# Sequence changes in a minibinder against a WAPL domain-containing protein

The target was a WAPL domain-containing protein from Enterobacterales, possibly a single domain of it. Its site was mostly helical, with hydrophobic side chains bordered by acidic ones, and an 84-residue minibinder lay against it with two helices.

Target sequence: MRDIYHAVVGSSDLLKNLSQEALTDYKNNCGDAASGIVFALTTLGCLSMEACDSDEYSDEECRRDMMGLSSALKHLPRLMQALDQNRENADYELKRRGATK

Starting binder: MSRRRRRRRDRDRDRRYEKLTKRFMKSAMKSLKVLAPIIPDQSDDDDDDEIESNLEAIIEILDIYDFVEKLIKKLIDILAKKKK

All structures and all effects of changes were computed rather than measured. Each design was made from, and compared with, the best so far, termed the reference. Changes always refer to binder positions.

## 1. K30A

K30, in helix 1, touched target N29, D32 and A33, with a hydrogen bond to N29 and a salt bridge to D32. With K30A, predicted binding held. Alanine still touched all three, suggesting that the polar bonds contributed little.

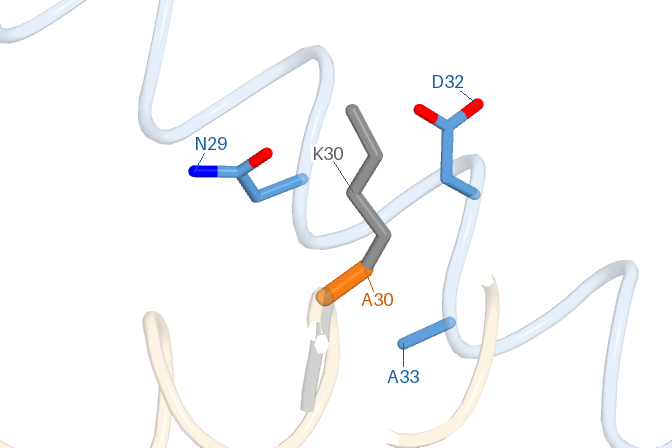
K30A beside target N29, D32 and A33, with old side chains gray, new ones orange and target residues blue. These views use one predicted model apiece and draw its polar contacts as dashes; the text follows the consensus of the predictions, so the two can differ.

## 2. S27V+V34G+K82H

S27 hydrogen-bonded to the backbone of target A33, and V34 rested against target Y26, N29, C30 and L83. K82, in helix 2, bonded to target D53 and the E50 backbone. The altered sequence was predicted to bind about as tightly. Valine touched target G36 and histidine target S54, while glycine made a backbone hydrogen bond to target Y26, perhaps offsetting lost packing.

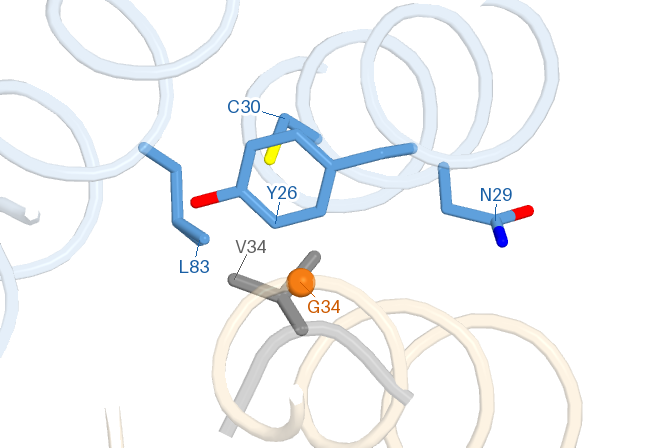
V34G with target Y26, N29, C30 and L83.

## 3. R23W+S27T+I61V

R23 lay against target F39, S27 against target A33 and G36, and I61, in helix 2, against target I4 and L79. Modelled binding after these changes remained comparable. Tryptophan found no stable partner, threonine touched target D32 and valine retained target I4, so the lost contacts appeared dispensable.

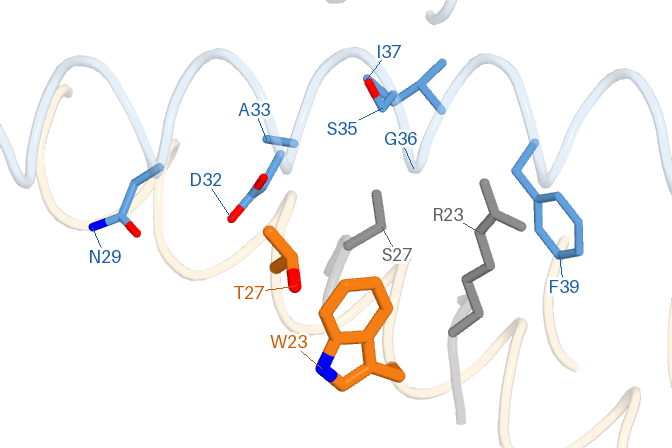
S27T+R23W near target D32, A33, G36 and F39.

## 4. S53D

S53, in helix 2, grazed target M1. Expected binding held with S53D. Aspartate touched target R2 but formed no salt bridge, which may explain why the complementary charge brought no gain.

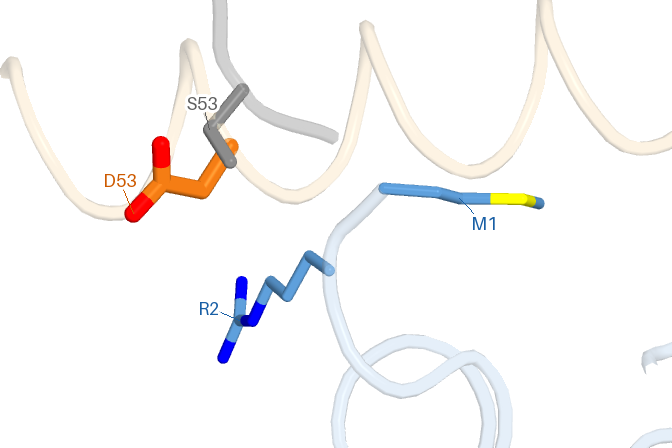
S53D with target M1 and R2.

## 5. F67L

F67, in helix 2, covered target D65, G68 and L69. The F67L sequence had essentially unchanged predicted affinity. Leucine kept only target G68, while binder R13 gained a salt bridge to target E50. The aromatic ring seemed unnecessary.

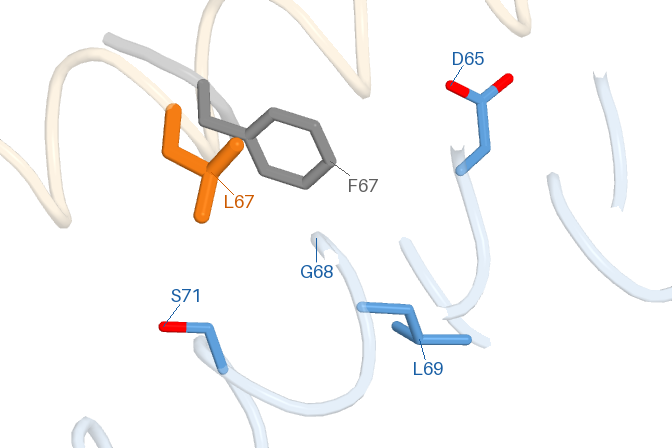
F67L with target D65, G68, L69 and S71.

## 6. L20N

L20, in helix 1, leaned on target F39 and T43. Computed binding after L20N remained comparable. Asparagine hydrogen-bonded to target T43, plausibly compensating for the lost hydrophobic contact.

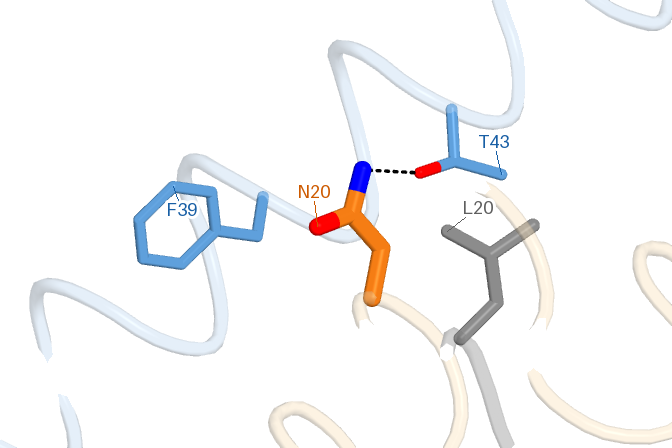
L20N with target F39 and T43.

## 7. P37V

P37, in helix 1, made only marginal contact with target L14. With P37V, predicted binding improved, and this design became the reference. Valine nestled against target L14, L18 and Y26, and binder D41 and Q42 gained hydrogen bonds to target S11 and the A7 backbone. Valine probably covered this hydrophobic patch better, and removing proline, which cannot donate a backbone hydrogen bond, may also have settled the helix.

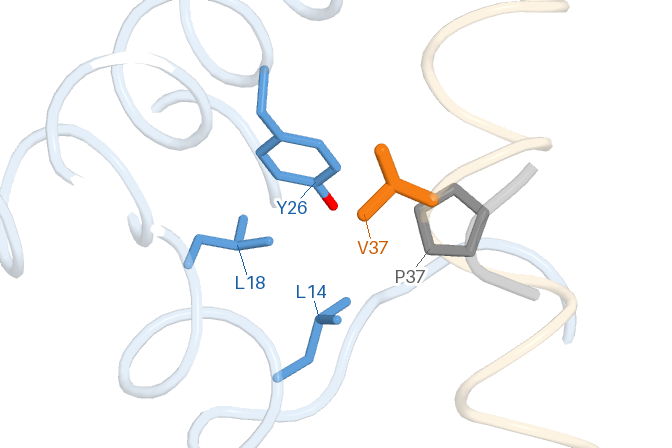
P37V with target L14, L18 and Y26.

## 8. S27G+S31L

S27 touched target G36 and bonded to the A33 backbone, whereas S31, one turn along, only brushed target A33 and L83. The sequence containing both changes was predicted to bind more tightly and became the reference. Leucine reached target L79, and glycine lay lightly against target D32, A33 and G36. Contacts also shifted elsewhere, with binder Y17 meeting target C46 and binder V34 leaving target Y26 and L83. Added hydrophobic burial and room for closer approach were both plausible causes, but neither change was tested alone.

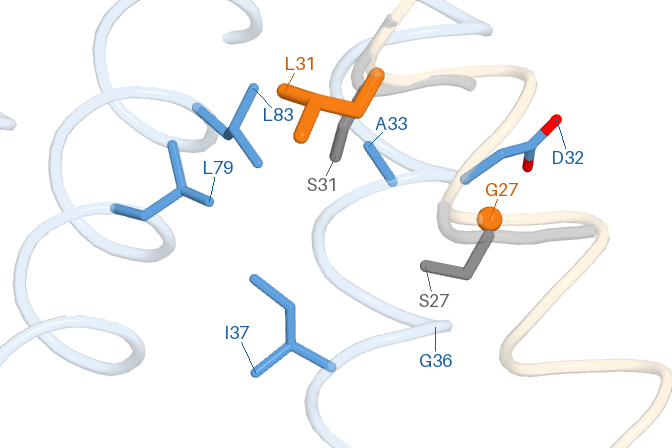
S27G+S31L near target A33, G36, L79 and L83.

## 9. M1P+R23K+S53D

Binder M1, in the terminal loop, had no lasting contact, R23 touched target F39, and S53 now grazed target R2. Predicted binding after these changes remained comparable. Proline stayed unengaged and lysine preserved the contact with target F39. Aspartate formed a salt bridge with target R2, perhaps too exposed to add much.

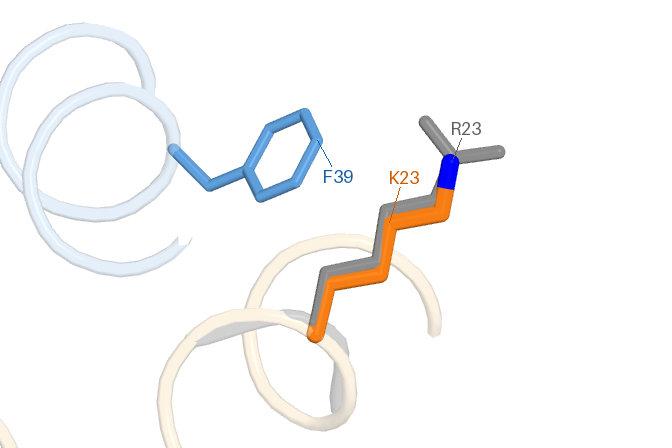
R23K with target F39.

## 10. R23K+S53D+K82M

R23 and S53 adjoined target F39 and R2, respectively, while K82 bonded to target E50 and D53 and touched S54. With all three replaced, modelled binding held. Lysine retained target F39, aspartate only skimmed target R2, and methionine kept just target S54. The polar bonds at the binder's end again appeared expendable.

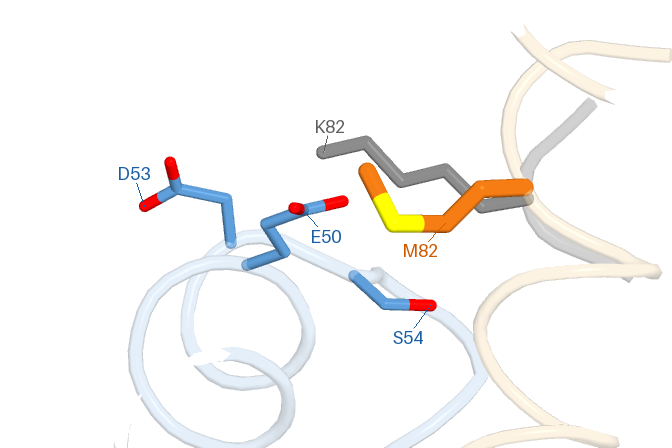
K82M with target E50, D53 and S54.

## 11. T21V+L79A

T21, in helix 1, had no consistent partner, and binder L79, in helix 2, rested on target E50 and A51. The resulting sequence was expected to bind with similar tightness. Valine remained unengaged and alanine barely reached target L47 and E50. Binder I78 took up the contact with target A51, possibly compensating.

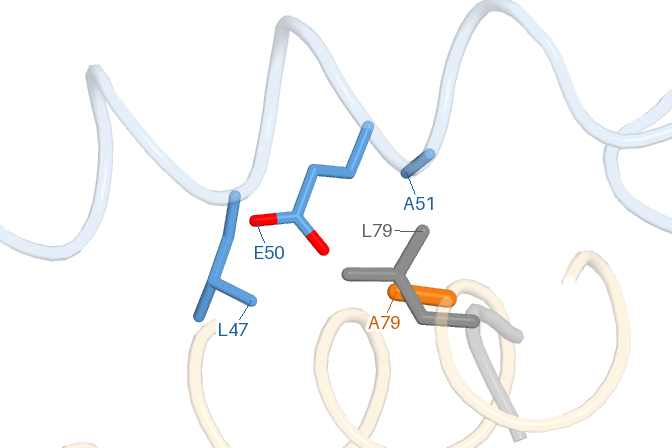
L79A with target L47, E50 and A51.

## 12. S53N+N54R+F67Y

S53 grazed target R2, N54 hydrogen-bonded to it and touched target A7, and F67 covered target G68 and L69. Computed binding afterwards remained comparable. Asparagine stayed marginal, while arginine and tyrosine hydrogen-bonded to the backbones of target A7 and D65, respectively. Other hydrogen bonds disappeared, suggesting an even exchange.

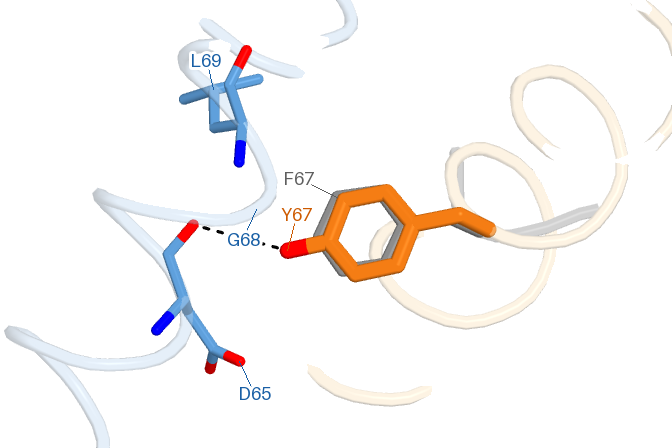
F67Y with target D65, G68 and L69.

## 13. K30Y+S53Y+K82R

K30 and K82 formed salt bridges with target D32 and D53, respectively, and S53 skimmed target R2. With these changes, predicted binding held. Tyrosine at 30 touched target N29, D32 and A33, tyrosine at 53 scarcely met the target, and arginine paired with target E50. The added bulk apparently found little new surface.

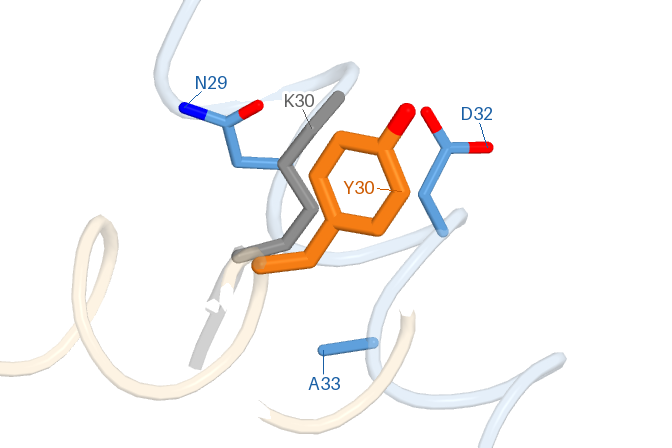
K30Y with target N29, D32 and A33.

## 14. I72M

I72, in helix 2, sat against target T43, L44 and L47. The I72M sequence was predicted to bind about as tightly. Methionine exchanged target L47 for A40, and binder Y17 lost target C46 and L47, so packing seemed redistributed rather than increased.

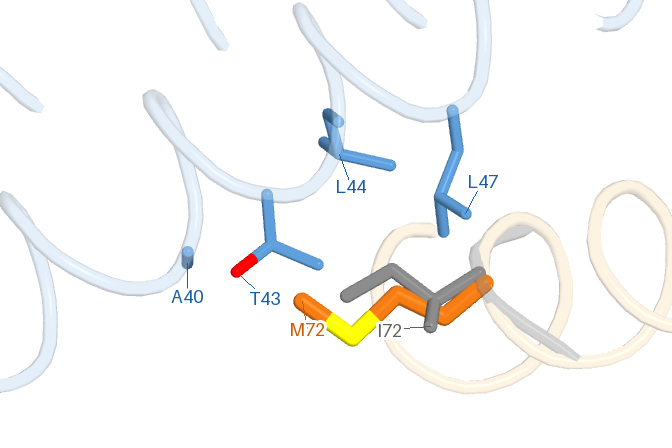
I72M with target A40, T43, L44 and L47.

## 15. V37I

V37 contacted target L14, L18 and Y26. Modelled binding after V37I remained comparable. Isoleucine met the same residues, suggesting that valine already covered the patch adequately.

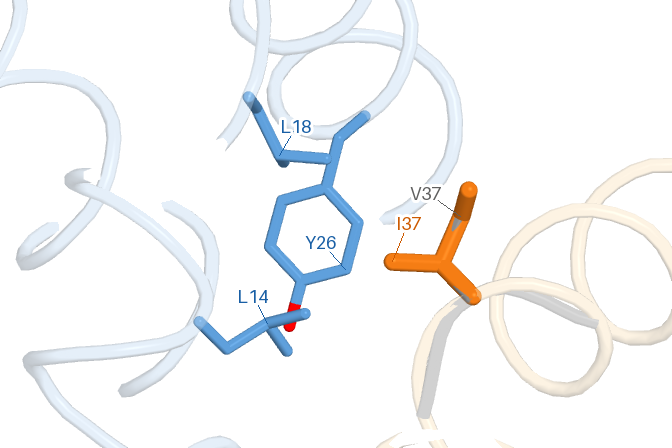
V37I with target L14, L18 and Y26.

## 16. L20N+I72M+K82M

L20 touched target F39 and T43, I72 touched target T43, L44 and L47, and K82 bonded to target E50 and D53. With the three changes, predicted binding improved, making this design the reference. Asparagine kept both partners and hydrogen-bonded to target T43. Methionine at 72 met target A40, T43 and L44, and methionine at 82 touched target S54.

Binder Y17 also reached target T43, so a better fit around that threonine was a possible cause. Each change had appeared in an earlier design without benefit, and none could be credited individually.

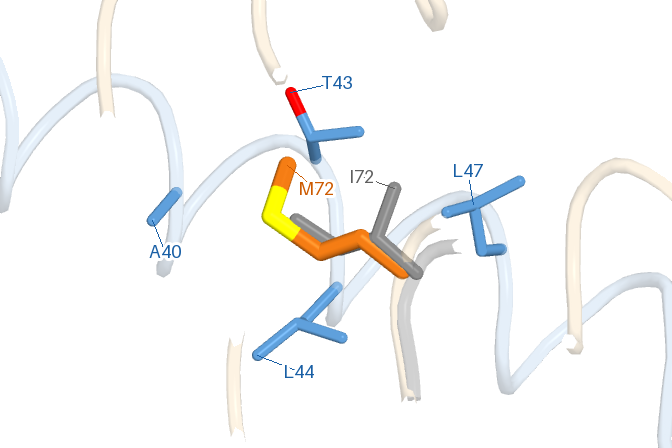
I72M with target A40, T43, L44 and L47.

## 17. K30A

K30 still touched target N29, D32 and A33, with a salt bridge to D32. The K30A sequence again had essentially unchanged predicted affinity. Alanine retained all three neighbours, further suggesting that the charge was unnecessary.

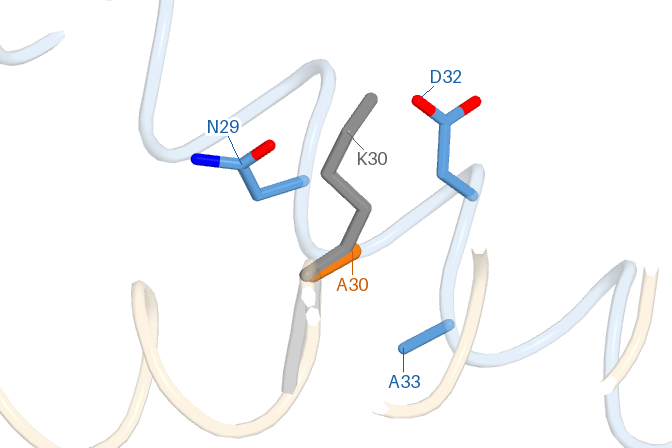
K30A with target N29, D32 and A33.

## What the predictions favored

Design 16 was the best overall, carrying L20N+S27G+S31L+P37V+I72M+K82M. Its interface was confidently modelled, and its predicted binding far exceeded that of the starting binder.

Final binder: MSRRRRRRRDRDRDRRYEKNTKRFMKGAMKLLKVLAVIIPDQSDDDDDDEIESNLEAIIEILDIYDFVEKLMKKLIDILAKMKK

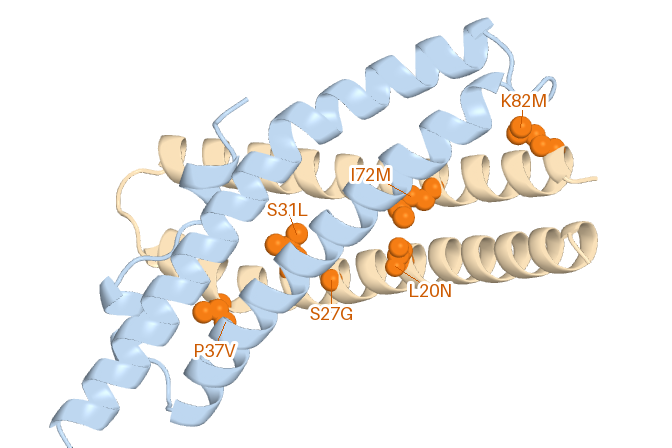
The final complex, with the target pale blue, the binder pale orange and changed side chains as orange spheres.

The predictions favored a broad hydrophobic interface. In helix 2, binder I61, I64 and Y65 covered the region around target L76 and L79, while L71, M72 and L75 covered target L44 and L47. Binder K74 paired with target E61 and D65. Most of these positions were never varied, so their importance was inferred from contacts alone.

The clearest preference was for valine or isoleucine at binder position 37, facing target L14, L18 and Y26. Glycine at 27 with leucine at 31 was favored as a pair, as was the combination of asparagine at 20 with methionines at 72 and 82.

No design was clearly worse than its reference, so the evidence on what to avoid was limited. The predictions argued against keeping proline at 37 or serines at both 27 and 31, and against relying on peripheral salt bridges or aromatic bulk at binder positions 23, 30 and 53.